Researcher: The surface in question belongs to a DUF111 family protein from Actinomycetota, possibly a single domain of it. The binder, an 84-residue minibinder, covers the N-terminal strand, the stretch after it and a neighbouring strand.

Target: MVVIDVAPYDEAPMSERTTRTQIEANVDDLDPRIWPRVIEQLLAVGADDAWITPIVMKKGRPAFTLGVLCGDGVIDDVRRVIFTETSSIGLRETIVTKHALPRSFTSVDVEGHPIAIKRANFDGTEVNRSVEWDDVVRVADALGMSANDVLVAALQAGREQQA

Starting binder: GKRWVILFSDENGDVFLRANIDRRGDYFILQVWDLERGENYVAELRVDAKGMSDDEVIQWVIDLVLRLIADPELKREFFEEYPR

Structure prediction before any mutation:
């Protein structure tokens, strides 16, 4: 059964509730230079987030705890990455409830080029507005402008949309 | 622009798809997030809405997303066709 809720954007619920799995594995024998690739691969298969935490294990061994947050739709792929790309032969999983603010994108124009602005509301009030940095860099390169000048222009254009 | 959010939830209250509508007169921008895949897994498209009321636009989007829910292959193709 699917529950459908419709609201004007400014009246959207305070948060999106989702169920996620947090996965952890302690690893003390992986070449540390490999971790950036492991994190990249976890994100590529669709994990919401991936990280390492420095730890000290039994007998004083320096190590890392690998952490991954993911949904059910990608968890098999996430497990596969962990078992094939790290030395771990085991992992632990915790089911968590995640709350996130609903997000949307709008765009502004800077010298004929669109730049996305990510927006989030809490309790009917916009509490976050950020310019998409990759767009800023792309437009700066195309126009021969500094990224800072493009960013300032995008922020100003965004304010004018609100007026 | 007129803007709406549509949340598609299971019986536990978990949102698994979200649609944002930004209507700009005779067309609207539709963004659909597949929250089961990831919080940034989003499709974006422009849809002609000439002659449609706001209620008809909202219902059109609901009907579209319900078809995606019912047909996983169609959903996969939809997100591949309309990357943000």
């Amino acid at each position: 059964m699917v529950v459908i809720d419709v609201a004007p954007y400014d009246e959207a619920p305070m948060s999106e509730r989702t169920t996620r799995t947090q996965i952890e594995a302690n690893v003390d024998d992986l070449d540390p230079r490999i971790w950036p690739r492991v994190i990249e691969q976890l994100l590529a298969v669709g994990a919401d987030d991936a990280w390492i935490t420095p730890i000290v294990m039994k007998k004083g061994r320096p190590a890392f705890t690998l952490g991954v947050l993911c949904g059910d739709g990608v968890i098999d792929d996430v497990r596969r990455v962990i078992f094939t790309e790290t030395s771990s032969i085991g992992l632990r999983e915790t089911i968590v409830t995640k709350h996130a603010l609903p997000r949307s994108f709008t765009s502004v124009d800077v010298e004929g080029h669109p730049i996305a602005i990510k927006r989030a509301n809490f309790d009917g009030t916009e509490v976050n507005r950020s310019v998409e940095w990759d767009d800023v860099v792309r437009v700066a390169d195309a126009l021969g402008m500094s990224a800072n000048d493009v960013l300032v222009a995008a922020l100003q254009a965004g304010r004018e949309q609100q007026a | 622009g007129k803007r709406w959010v549509i949340l598609f939830s299971d019986e536990n209250g978990d949102v698994f798809l979200r649609a944002n509508i930004d209507r700009r007169g005779d067309y609207f921008i539709l963004q659909v997030w597949d929250l089961e895949r990831g919080e940034n897994y989003v499709a974006e498209l422009r849809v002609d809405a000439k002659g449609m009321s706001d209620d008809e636009v909202i219902q059109w989007v609901i009907d579209l997303v319900l078809r995606l829910i019912a047909d996983p292959e169609l959903k996969r193709e939809f997100f591949e066709e309309y990357p943000r």

Modeller: All structures and binding outcomes here are computed, not measured. Each step mutates the best binder so far, the reference.

Researcher: Step one is F to I at position 8, N to Q at 20 and E to K at 36. F8 rests on target V2 and I4, N20 hydrogen-bonds to target R103's backbone, and E36 grazes the target. Should I expect binding to change?

Modeller: It is predicted to stay intact, and the reference stands. I8 keeps both contacts, Q20 shifts to target Y9, and K36 pairs backbones with target G73. Gains and losses may cancel.

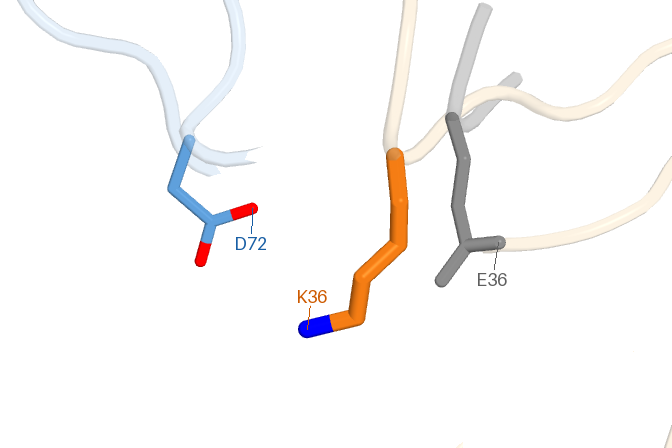
E to K at position 36 near target D72, with the old side chain gray, the new orange and target residues blue. The close-ups each come from a single predicted structure, whose polar contacts are dashed; the text goes by what most predictions agree on, which may be fewer bonds.

Researcher: Next, L to R at position 7, D to N at 14 and R to I at 18. L7 pairs backbones with target D5, while D14 and R18 form salt bridges with target R17 and E16. Does binding rise, fall or hold?

Modeller: Predicted binding falls, and no reliable pose emerges. Removing both bridging charges could be responsible, but the mutations cannot be separated.

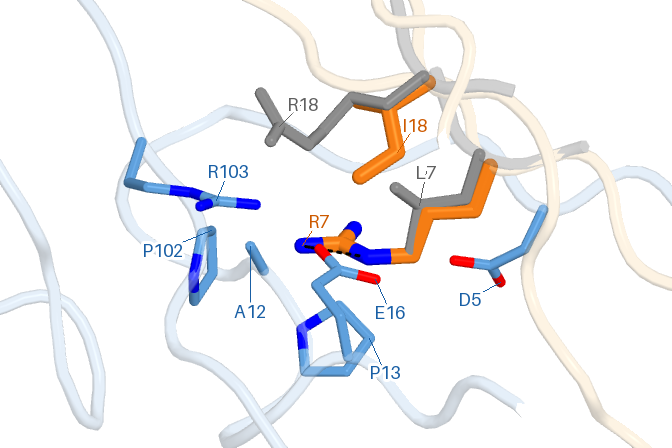
L to R at position 7 and R to I at 18, with target D5, P13, E16 and R103.

Researcher: Would W to Y at position 4, whose tryptophan lies against target A7 and P8, destabilise the complex?

Modeller: No, predicted stability stays the same. Tyrosine touches only target P8, so a smaller ring apparently suffices. The reference stands.

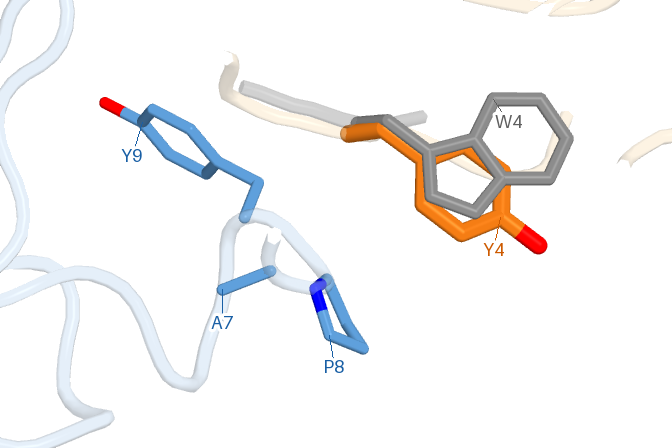
W to Y at position 4, with target A7, P8 and Y9.

Researcher: Take D to E at position 10, R to L at 37 and G to R at 38, all loop residues that only brush the target. Is binding kept, gained or lost?

Modeller: It is predicted to be kept, so the reference stays. L37 meets target G73 and V74, and R38 meets target G46, but these peripheral contacts seem to add little.

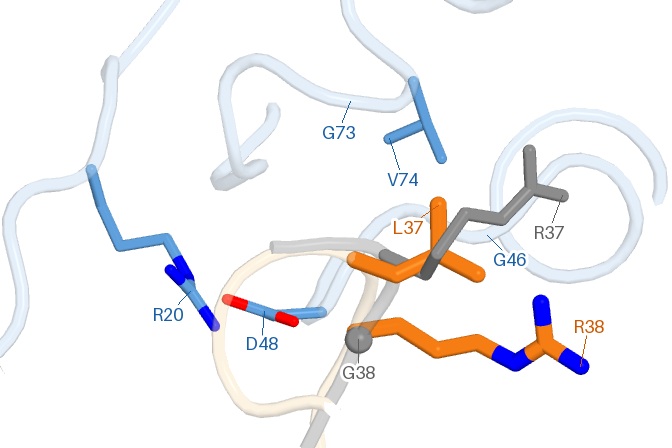
R to L at position 37 and G to R at 38, with target G46, G73 and V74.

Researcher: Besides bridging to target R17, D14 touches target T18 and hydrogen-bonds to T19. Should D to S at position 14 change binding?

Modeller: The prediction leaves it intact, with no new reference. Serine loses the salt bridge but keeps the hydrogen bonds to target T19, which suggests that they matter more than the charge.

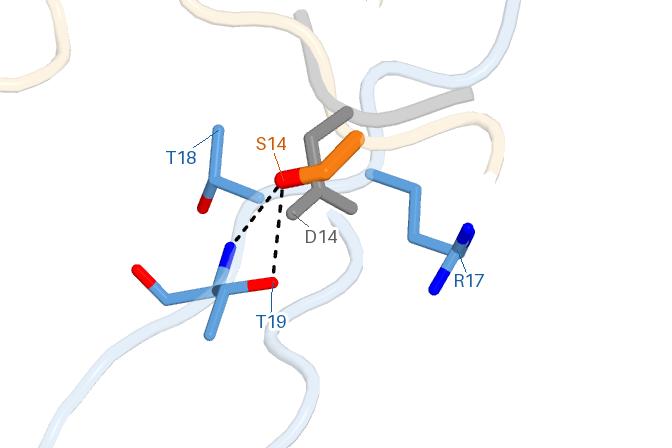
D to S at position 14, with target R17, T18 and T19.

Researcher: Now R to A at position 3, F to P at 8 and D to E at 10. R3 pairs with target Y9 near target R119, F8 covers target V2 and I4, and D10 is marginal. Is binding raised, lowered or preserved?

Modeller: Preserved in the model, and the reference holds. A3 keeps the pairing without the like-charge clash, while P8 of the binder hardly reaches the target. Relief at one site may offset loss at the other.

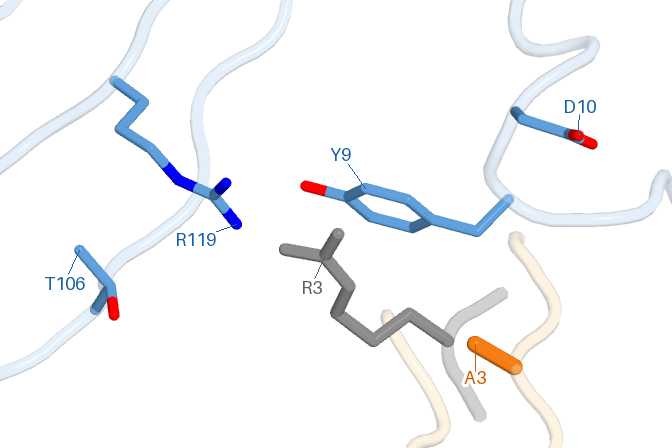
R to A at position 3, with target Y9, T106 and R119.

Researcher: Would R to Y at position 3, replacing that same arginine beside target Y9 and R119, destabilise the complex?

Modeller: No, it is predicted to be stabilised, and this becomes the reference. Tyrosine keeps the pairing, leans against target R119 and hydrogen-bonds to target T106. A neutral side chain probably suits this positively charged neighbourhood.

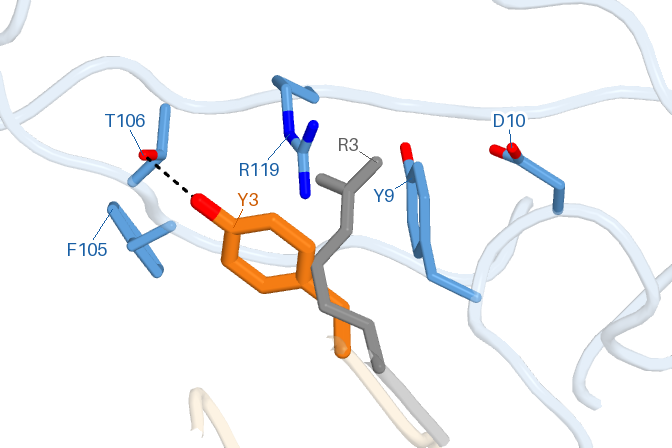
R to Y at position 3, with target Y9, T106 and R119.

Researcher: Consider L to S at position 7, S to V at 9 and F to V at 16. L7 pairs with target D5 and touches P13, S9 pairs with target V3, and F16 touches target V2. Does binding gain or lose?

Modeller: It is predicted to gain, and all three carry forward. Both backbone pairings persist while side-chain contact shrinks, so contacts don't explain it. Valine's preference for strands may contribute.

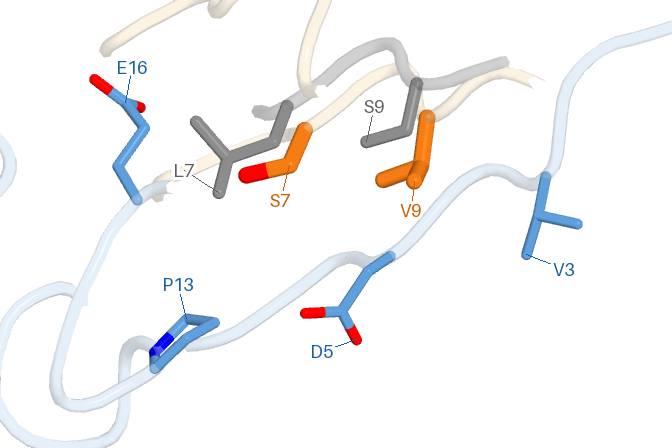
L to S at position 7 and S to V at 9, with target V3, D5 and P13.

Researcher: Next come W to F at position 33 and E to P at 39. W33 lies across target R103, S104 and F105. E39 forms salt bridges with target K98 and R103, plus backbone hydrogen bonds. Should I expect a change?

Modeller: Yes, predicted binding is far worse, without a trustworthy pose. Proline removes a charge and a backbone hydrogen-bond donor, making it a suspect, though the ring shrinks too.

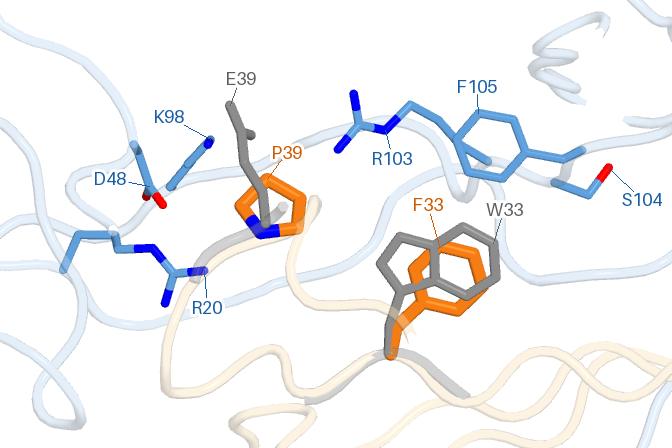
W to F at position 33 and E to P at 39, overlaid on the earlier pose, with target K98, R103 and F105.

Researcher: Now Y to Q at position 3, V to Y at 15 and W to F at 33. In this reference Y3 contacts target Y9, V15 touches target E16 and pairs with R17, and W33 covers target R103 to F105. Which way does binding go?

Modeller: Predicted binding rises, giving a new reference. Q3 and F33 keep those contacts, and Y15 extends to target P13 and R17's surface. That broader coverage may help, though no mutation is isolated. F33 is tolerated here, pointing to proline in the previous step.

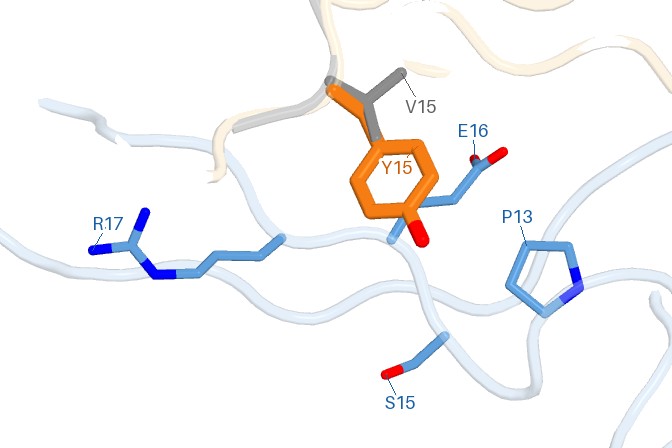
V to Y at position 15, with target P13, E16 and R17.

Researcher: Take L to S at position 35, N to Q at 40 and R to L at 84. L35's backbone bonds to target R20, N40 bonds to target R103, and R84 touches target F105. Is the complex destabilised?

Modeller: Yes, in the prediction, so these are dropped. S35 adds a hydrogen bond to target E16 and L84 reaches target A116, but Q40 has no stable contact and binder E39 loses target K98. Disturbing that loop may outweigh the gains.

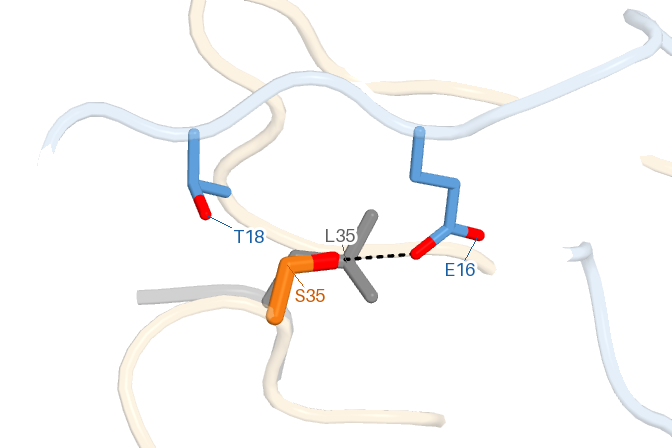
L to S at position 35, with target E16 and T18.

Researcher: Then D to E at position 10, R to E at 18 and E to Y at 36. D10 skims target M1, R18 bridges to target E16 and bonds to R103's backbone, and E36's backbone bonds to target R20. Is binding kept?

Modeller: A large loss is predicted. E18 bridges to target R103 but sits near the like charge of target E16, and Y36 loses its hydrogen bond. The charge reversal is a plausible, unisolated cause.

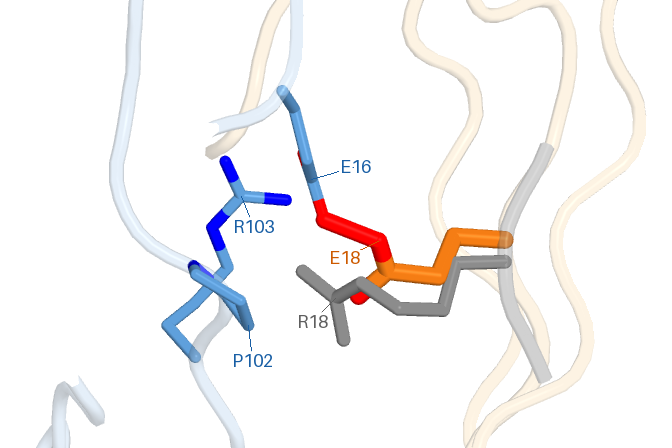
R to E at position 18, with target E16, P102 and R103.

Researcher: What about D to G at position 14, I to Y at 69 and R to D at 84? D14 holds target R17 to T19, helix residue I69 touches target V2, and R84 touches target F105. Does binding change?

Modeller: It is predicted to be much worse. Y69 still reaches target V2, but D84 loses contact, and glycine gives up the bonds to target T19 that serine kept. Either loss could contribute.

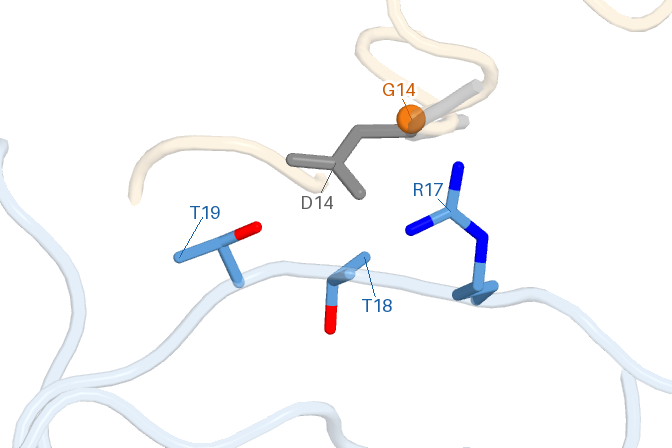
D to G at position 14, with target R17, T18 and T19.

Researcher: Next, E to V at position 44 and I to L at 58. E44 grazes target F105, and helix residue I58 touches target V6. Is binding raised, lowered or preserved?

Modeller: Raised in the model, so both join the reference. L58 still touches target V6, V44 makes no lasting contact, and binder R84 gains a salt bridge with target D135. The benefit may be indirect.

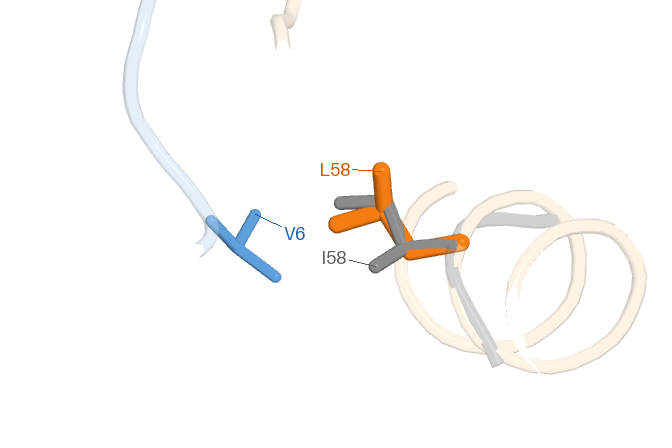
I to L at position 58, with target V6.

Researcher: Now Q to R at position 3, V to S at 9 and E to P at 39. Q3 and V9 pair with target Y9 and V3, and E39 bridges to target K98. Would that destabilise the complex?

Modeller: Yes, severely by prediction, with no dependable pose. Proline at 39 again accompanies a large loss, but the other mutations could share the blame.

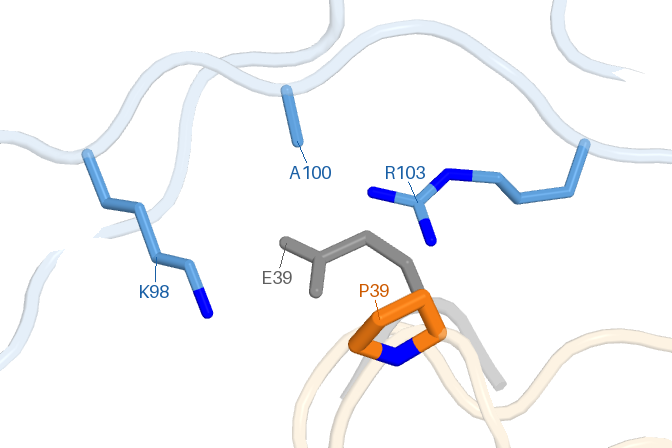
E to P at position 39, overlaid on the earlier pose, with target K98, A100 and R103.

Researcher: Consider Q to R at position 3, D to N at 14 and Y to V at 15. Q3 pairs with target Y9, D14 holds target R17 to T19, and Y15 covers target P13, E16 and R17. Does binding gain or lose?

Modeller: It is predicted to lose heavily, and the pose is uncertain. Arginine may restore repulsion with target R119 while the loop sheds a charge and a ring, but none is tested alone.

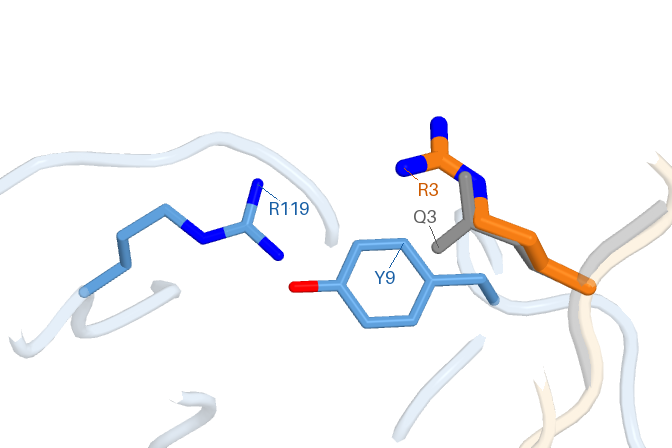
Q to R at position 3, overlaid on the earlier pose, with target Y9 and R119.

Researcher: Should S to N at position 7 and V to S at 9 change binding? The old residues pair backbones with target D5 and V3.

Modeller: Yes, predicted binding is far worse. Both pairings survive and N7 adds target P13, although binder Y15 loses some contact with target R17. The contacts hardly explain so large a drop.

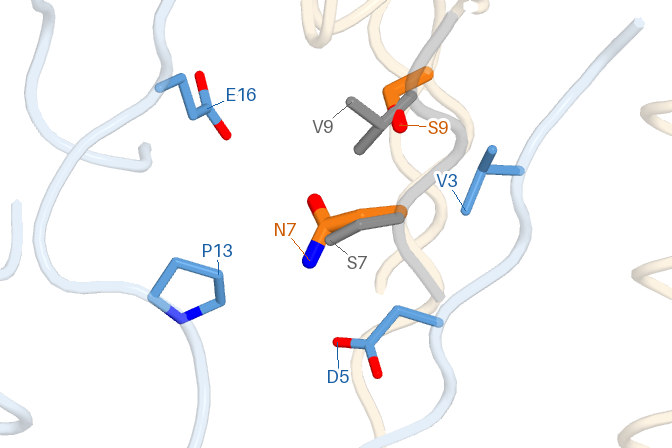
S to N at position 7 and V to S at 9, with target V3, D5 and P13.

Researcher: And V to S at position 9 alone, where valine pairs with target V3: is binding raised, lowered or preserved?

Modeller: Lowered sharply in the prediction, so this mutation could account for the previous step. The backbone bond remains. I infer that branched valine steadies the pairing strand better than serine does.

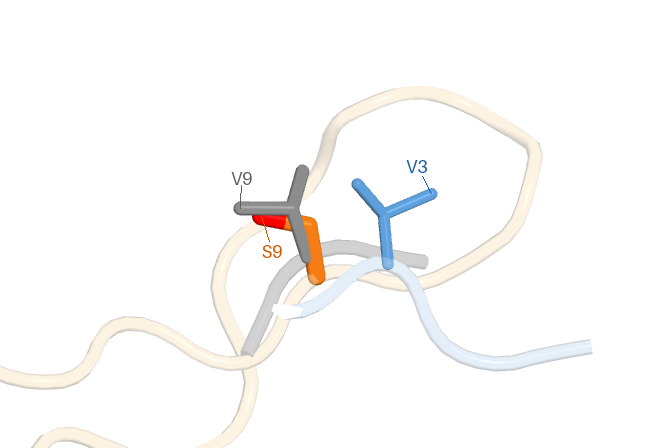
V to S at position 9, with the old binder overlaid on the new pose beside target V3.

Researcher: Which design is best overall?

Modeller: The reference from step fourteen, carrying Q3, S7, V9, Y15, V16, F33, V44 and L58. Its modelled interface is confident, and its predicted binding is far better than the start's.

Final binder: GKQWVISFVDENGDYVLRANIDRRGDYFILQVFDLERGENYVAVLRVDAKGMSDDEVLQWVIDLVLRLIADPELKREFFEEYPR

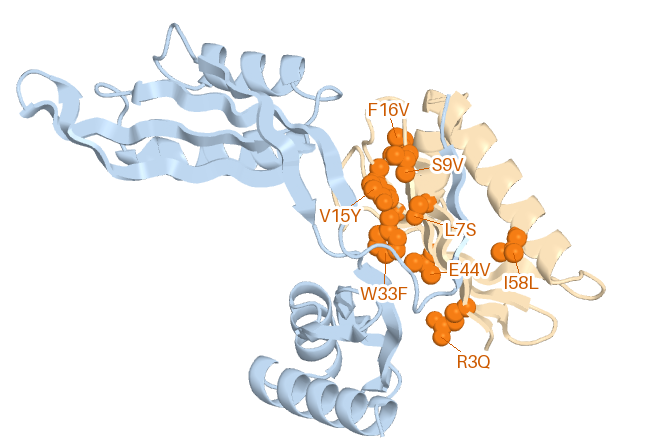
The final complex, target pale blue and binder pale orange, with side chains that differ from the start as orange spheres.

Researcher: What does this target want from a binder?

Modeller: The predictions favor a strand pairing through positions 3, 5, 7 and 9 with the target's N-terminal strand, with a neutral residue at 3 and, most clearly, valine at 9. Hydrophobic helix residues at 58, 62, 66 and 69 cover target V2, I4 and V6.

Alongside, they favor aspartate or serine at 14 for target T19, tyrosine at 15, arginine at 18 for target E16, an aromatic at 33 over target R103 to F105, glutamate at 39 for target K98, and arginine at 84 near target D135.

They argue against serine at 9 and, on evidence from combined mutations only, against proline at 39, glycine or asparagine at 14, glutamate at 18 and arginine at 3.